User: How can a binder grip a largely helical surface where hydrophobic side chains lie among charges of both signs? The target is a UPF0033 domain-containing protein from Gammaproteobacteria.

Target sequence: MNDPNQQLPRIAYEEITTHVVTTDVDASGLRCPLPLLRAKQTLRELASGELLRVRATDAGSVRDFYAFAEISGHALEGFCEQDGCYLYLLRKK

Starting minibinder: HNYGRDLEELEAFLAYVEERSDNEFAKGGFRRIVNAFGAWHAMYVRHGGRLSPEDMEFFVDILDLALEYAADFRKALQ

Predicted starting complex, target first:
Amino acid sequence: MNDPNQQLPRIAYEEITTHVVTTDVDASGLRCPLPLLRAKQTLRELASGELLRVRATDAGSVRDFYAFAEISGHALEGFCEQDGCYLYLLRKK
Amino acid sequence: HNYGRDLEELEAFLAYVEERSDNEFAKGGFRRIVNAFGAWHAMYVRHGGRLSPEDMEFFVDILDLALEYAADFRKALQ
Repeated sequence: MNDPNQQLPRIAYEEITTHVVTTDVDASGLRCPLPLLRAKQTLRELASGELLRVRATDAGSVRDFYAFAEISGHALEGFCEQDGCYLYLLRKK
Repeated sequence: HNYGRDLEELEAFLAYVEERSDNEFAKGGFRRIVNAFGAWHAMYVRHGGRLSPEDMEFFVDILDLALEYAADFRKALQ
């Protein structure tokens, strides 16, 4: 199996923070798997093709979001790590 | 609904994949999800099966995530 960190759709901090999204989720301070759970709850409210941006601060969220996107069919379209912050762009299938 | 049966089945499958899969990343993710469901199930039982609507939503969502992960893991092991 390939290392998920080498397959992440990395984009610049400026690109991910200025991206137009339907909804933002702030999961800062939450430990795994709570950031993922919050994202999943929000995705239930989105229509197919809508975009969610998630902020988390637990490094373990990277592996959780990669694995979740892979198994769920939602697309992980962007990722950025900067200064202990982990940002994700997820598109509702 | 018998959430205790769901937990028993998820724990049994976790033990199975721990022995059969060499994908440490996926196993770790699954383990954390099953453990989170177990913790919420304990709270559900402690409160006599009467969680707030918000807490029930979290509980059911964790179960749903765990079941989805398990189904995809099962498929990958075939």

Advisor: It has to cover the nonpolar patches without burying charges that lack partners. All structures and outcomes here are computed predictions, and no binding has been measured. The 78-residue starting design is the current lead, though the prediction cannot place it reliably on the target.

User: The first round gives the binder leucine in place of Glu57, alanine in place of Asp61, arginine in place of Leu65 and glutamate in place of Asp72. What happens?

Advisor: Computed binding goes down. Helix 3 becomes less acidic and its hydrophobic pattern changes, but no single substitution can be blamed.

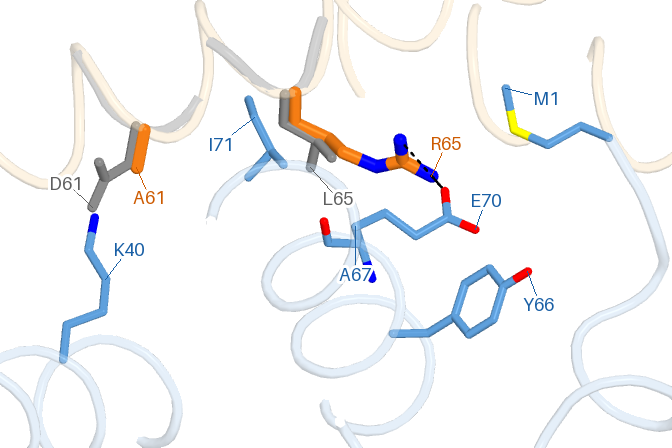
Arginine in place of Leu65 and alanine in place of Asp61, overlaid near target Lys40 and Ile71, with old side chains gray, new ones orange and target residues blue. Each close-up shows one of several predicted models, with close polar atoms joined by dashes; the text goes by what most predictions agree on, which may be fewer bonds.

User: What about glutamine in place of Ile62?

Advisor: The modelled interaction gets weaker. Helix 3 may need a hydrophobic side chain here, though neither version docks clearly enough to tell.

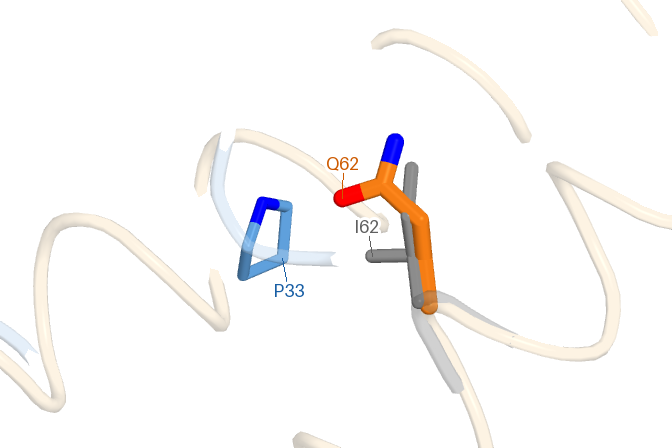
Glutamine in place of Ile62, overlaid near target Pro33.

User: And glutamate in place of Asn23, tyrosine in place of Phe25, glutamate in place of Arg32 and proline in place of Glu57?

Advisor: The calculation disfavors this set. It reverses a charge on helix 2 and puts proline into helix 3, either of which could be costly.

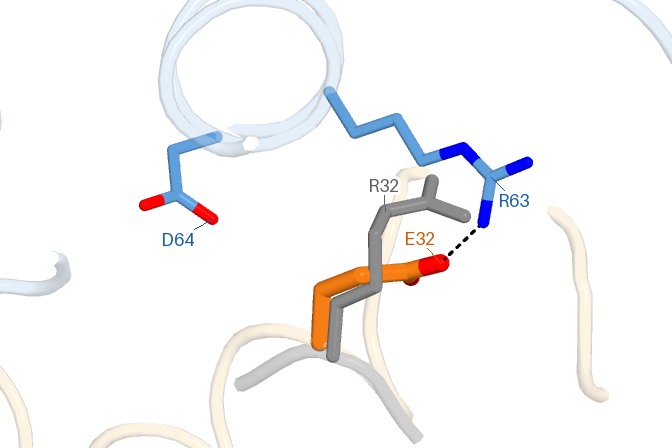
Glutamate in place of Arg32, overlaid near target Arg63 and Asp64.

User: Histidine in place of Arg32, valine in place of both Leu65 and Tyr69, and isoleucine in place of Asp72?

Advisor: Predicted binding is weaker. Valine and isoleucine branch close to the backbone, so adding three such residues may destabilize helix 3.

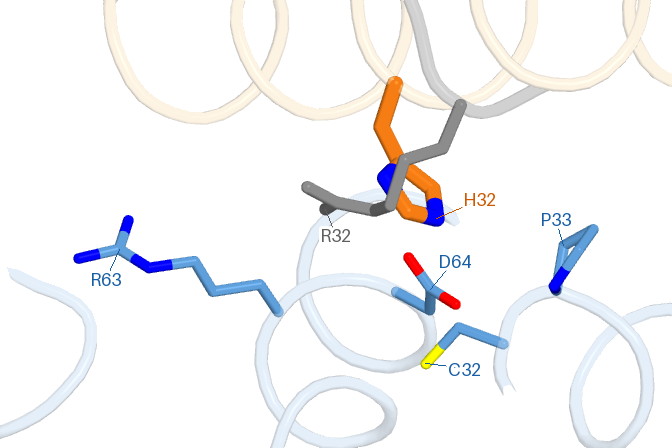
Histidine in place of Arg32, with target Pro33, Arg63 and Asp64.

User: Tyrosine in place of Phe25, lysine in place of Glu57, methionine in place of Asp64 and threonine in place of Asp72?

Advisor: This variant comes out behind in the prediction. Helix 3 loses three acidic groups, but without a settled docking the cause stays open.

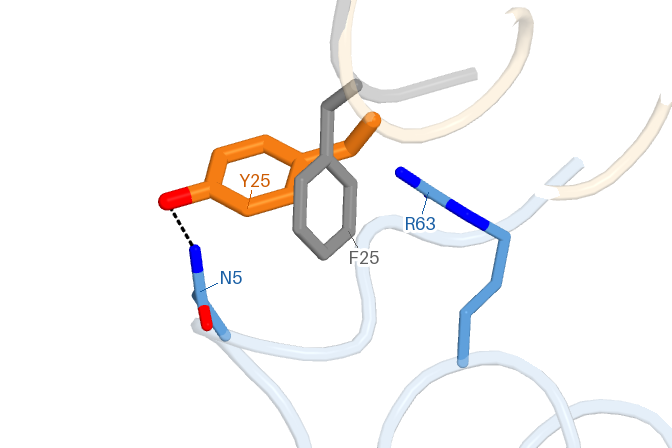
Tyrosine in place of Phe25, overlaid near target Asn5 and Arg63.

User: How does glutamine in place of Leu65 fare?

Advisor: Computed binding drops. Glutamine is similar in size but polar, which suggests that this helix 3 position prefers a hydrocarbon.

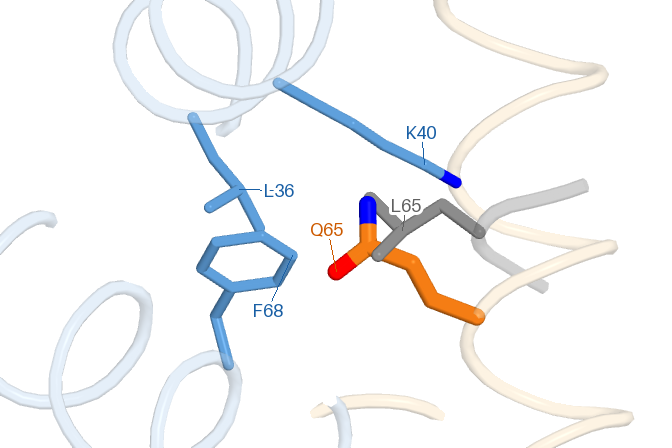
Glutamine in place of Leu65, with target Leu36, Lys40 and Phe68.

User: Histidine in place of Ala36?

Advisor: Predicted binding is about the same. The larger side chain on helix 2 leaves the binder's placement uncertain, and it is not kept.

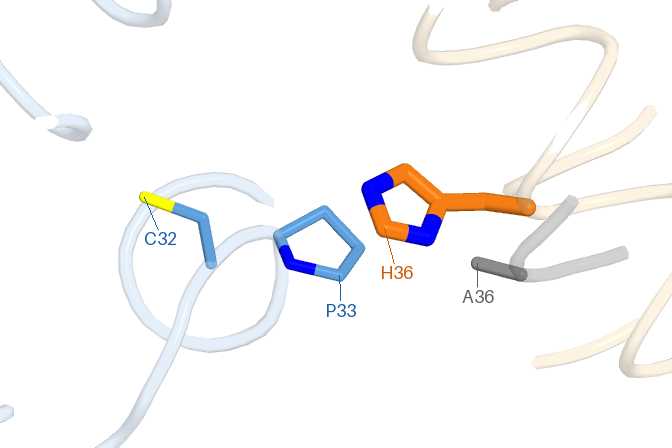
Histidine in place of Ala36, with target Cys32 and Pro33.

User: Glutamate in place of Leu65?

Advisor: The modelled interaction weakens. As with glutamine, the likely cost is the loss of leucine's nonpolar surface.

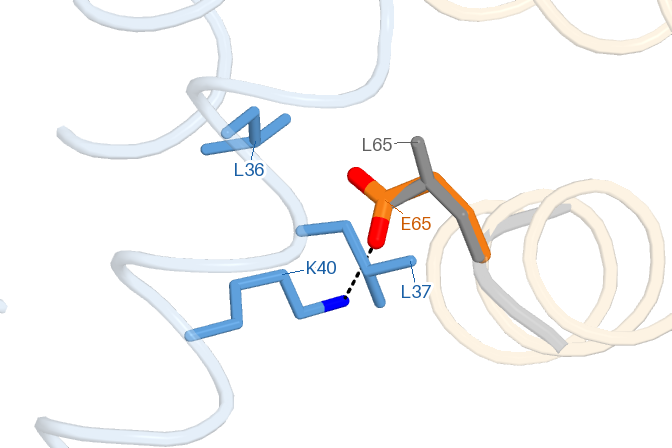
Glutamate in place of Leu65, overlaid near target Leu36, Leu37 and Lys40.

User: What of tyrosine in place of Arg32, asparagine in place of Ile62, proline in place of Glu68 and alanine in place of Tyr69?

Advisor: The combination is disfavored by the calculation. Proline may disrupt helix 3, which also loses two bulky side chains, but these effects cannot be separated.

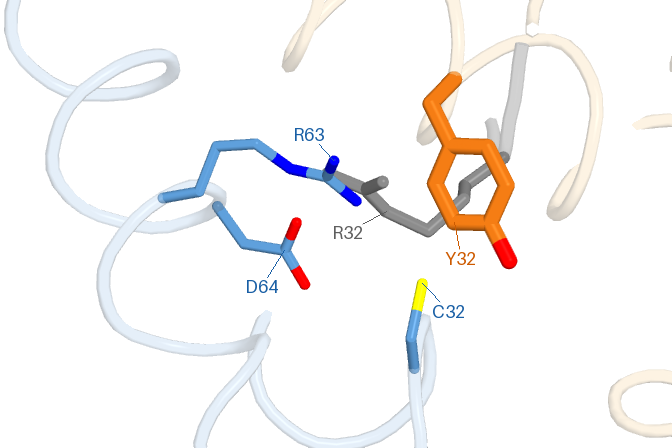
Tyrosine in place of Arg32, with target Cys32, Arg63 and Asp64.

User: Tyrosine in place of Gly29?

Advisor: Computed binding falls. A large ring may crowd this spot on helix 2, although there are no dependable contacts to confirm that.

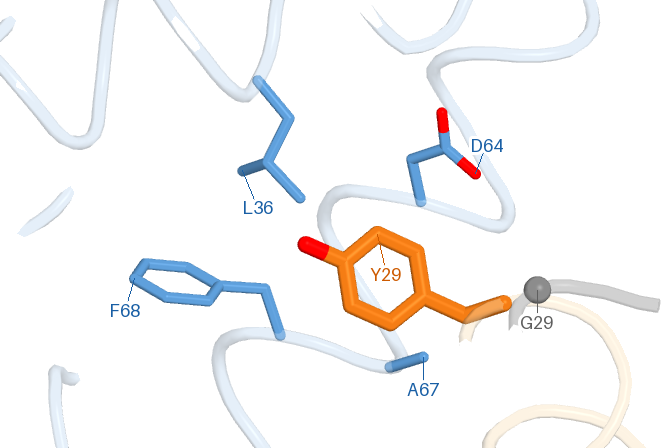
Tyrosine in place of Gly29, with target Leu36, Asp64, Ala67 and Phe68.

User: Arginine in place of Glu68?

Advisor: It comes out behind in the prediction. One possible reason is that this part of helix 3 needs a negative charge to meet a basic target group.

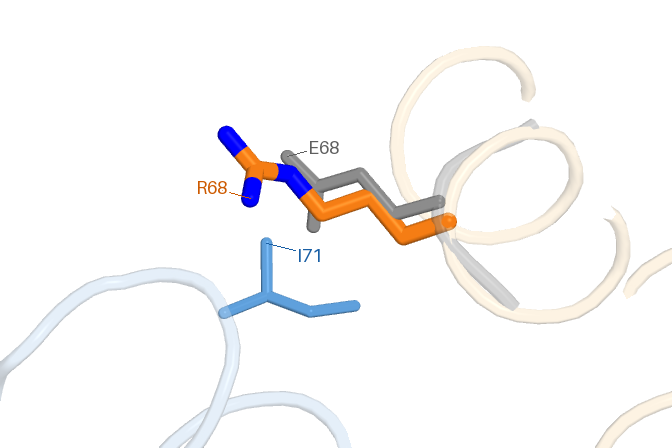
Arginine in place of Glu68, overlaid near target Ile71.

User: Lysine in place of Tyr69?

Advisor: Predicted binding is weaker, so the starting design remains the current lead. A flexible, charged chain is probably a poor replacement for the ring's broad packing surface on helix 3.

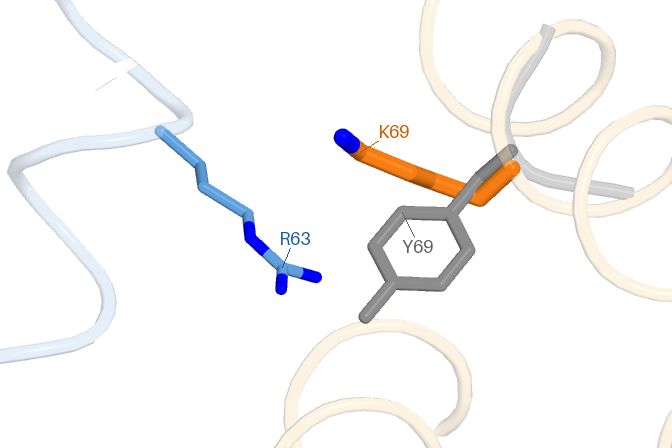
Lysine in place of Tyr69, overlaid near target Arg63.

User: Histidine in place of Asn23, serine in place of Gly29, threonine in place of Phe58 and leucine in place of Ile62?

Advisor: Computed binding goes up sharply, and all four substitutions are carried forward in the current lead. The binder now has a well-defined position. Its loop residue His23 hydrogen-bonds to target Glu70, while Ser29 on helix 2 rests against target Asp64 and hydrogen-bonds to it. On helix 3, Leu62 packs against target Leu37, which the binder's Thr58 only grazes.

Serine may offer a polar partner in a space too tight for tyrosine, and leucine keeps position 62 hydrophobic, unlike glutamine or asparagine. Since the four arrive together, none can take the credit alone.

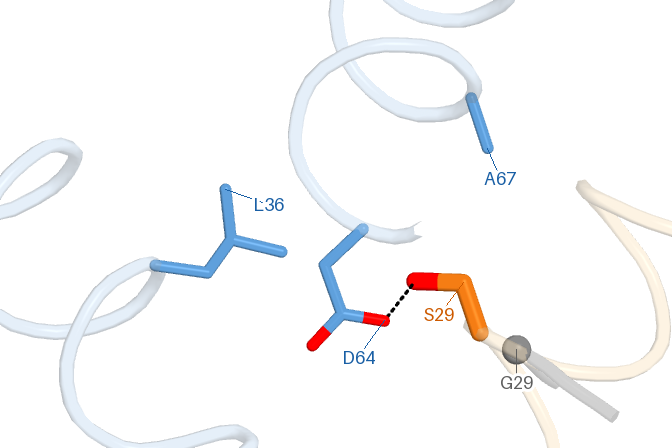
Serine in place of Gly29, with target Leu36, Asp64 and Ala67.

User: What does tyrosine in place of Glu68 do?

Advisor: The modelled interaction gets much weaker. The binder's Glu68 forms a salt bridge with target Lys40, whereas tyrosine lies against target Ala67 and Ile71, and the binder shifts. Its Ser29 switches its hydrogen bond from target Asp64 to Arg63, and its Phe25 leaves target Asp3 and Pro4.

New contacts, including a salt bridge from binder Asp61 to target Lys40, apparently do not compensate. Together with the arginine result, this suggests that position 68 needs its negative charge.

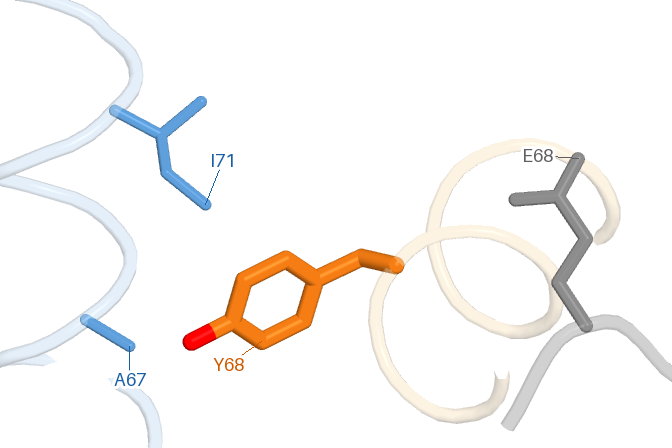
Tyrosine in place of Glu68, overlaid near target Ala67 and Ile71.

User: Glutamine in place of the binder's Asp64?

Advisor: The calculation disfavors it. This helix 3 aspartate lightly brushes target Lys40 and Arg44, while glutamine brushes only Arg44. Binder Asp61 gains contact with target Leu37, but losing a negative charge near two basic residues plausibly matters more, since charges attract even without close contact.

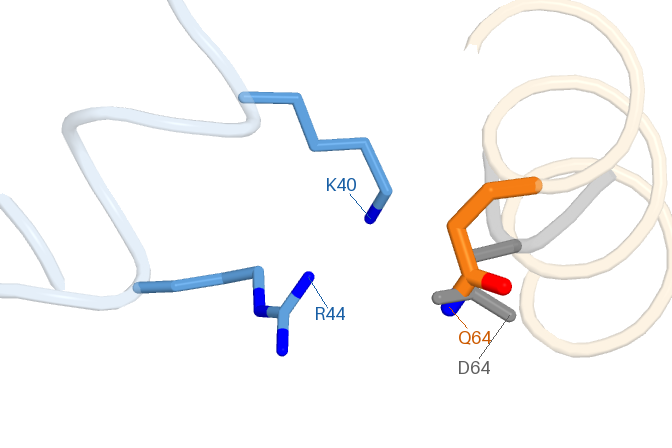
Glutamine in place of binder Asp64, with target Lys40 and Arg44.

User: Leucine in place of Ala36?

Advisor: Computed binding goes down. Alanine sits against target Pro33 and leucine reaches target Leu34 as well, but binder Ser29 loses its packing against target Asp64. The gain at one spot may disturb the fit at another. Histidine's neutral result in the starting design cautions against blaming size alone.

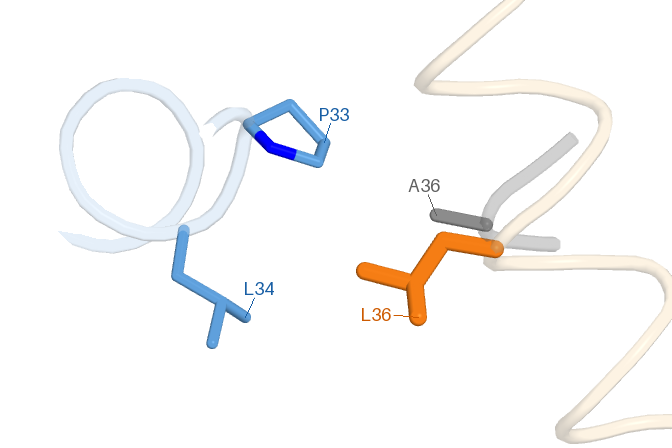
Leucine in place of Ala36, with target Pro33 and Leu34.

User: Proline in place of Phe25?

Advisor: Predicted binding is stronger, and this variant becomes the current lead. Phenylalanine touches target Asn2, Asp3, Pro4, Arg63 and Tyr66. Proline keeps only Pro4 and Tyr66, while binder His23 gains packing against target Glu70. The contacts alone do not clearly explain the improvement. Proline often suits the beginning of a helix, so it may steady helix 2 and the preceding loop.

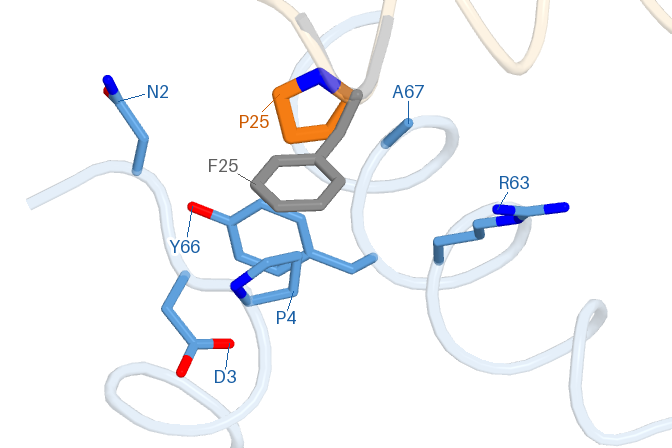
Proline in place of Phe25, with target Asn2, Asp3, Pro4, Arg63 and Tyr66.

User: Which design ranks highest overall?

Advisor: The current lead, with this sequence: HNYGRDLEELEAFLAYVEERSDHEPAKGSFRRIVNAFGAWHAMYVRHGGRLSPEDMETFVDLLDLALEYAADFRKALQ

It carries His23, Pro25, Ser29, Thr58 and Leu62, has a confidently modelled interface, and comes out far ahead of the starting design in the prediction.

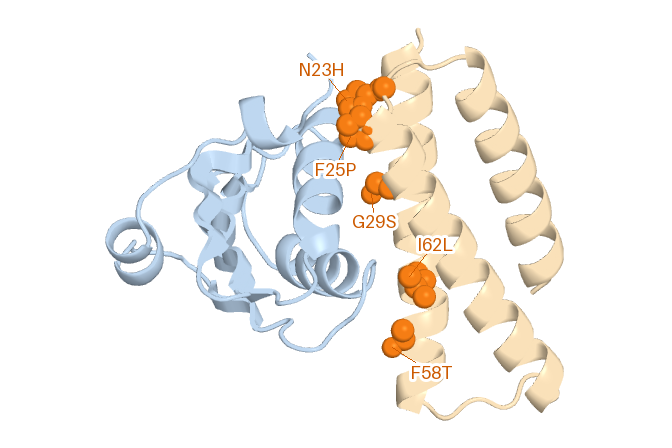
The whole complex, with the target pale blue, the binder pale orange and side chains that differ from the start as orange spheres.

User: What does this target want from a binder?

Advisor: The predictions favor hydrophobic packing from two helices. Binder Ile33 and Ala36 cover target Pro33, and binder Leu62 and Leu65 meet target Leu37. The binder's Ala26, Tyr69 and Phe73 gather around target Ile71, with Tyr69 also reaching target Phe68.

Around this they favor complementary charges. On helix 3, Asp64 and Glu68 pair with target Lys40, while Asp61 pairs with target Arg44 and hydrogen-bonds to target Gln41. On helix 2, the small, polar Ser29 and the basic Arg32 engage target Asp64, although Arg32 also lies near the like charge of target Arg63. Binder His23 rests against target Glu70, and the compact Pro25 against target Pro4 and Tyr66. Several of these roles are read from the modelled structure, with no single substitution to test them.

The predictions disfavor polar side chains at binder positions 62 and 65, tyrosine at 29, leucine at 36 and lysine at 69. They also favor keeping the acidic side chains at binder positions 64 and, especially, 68.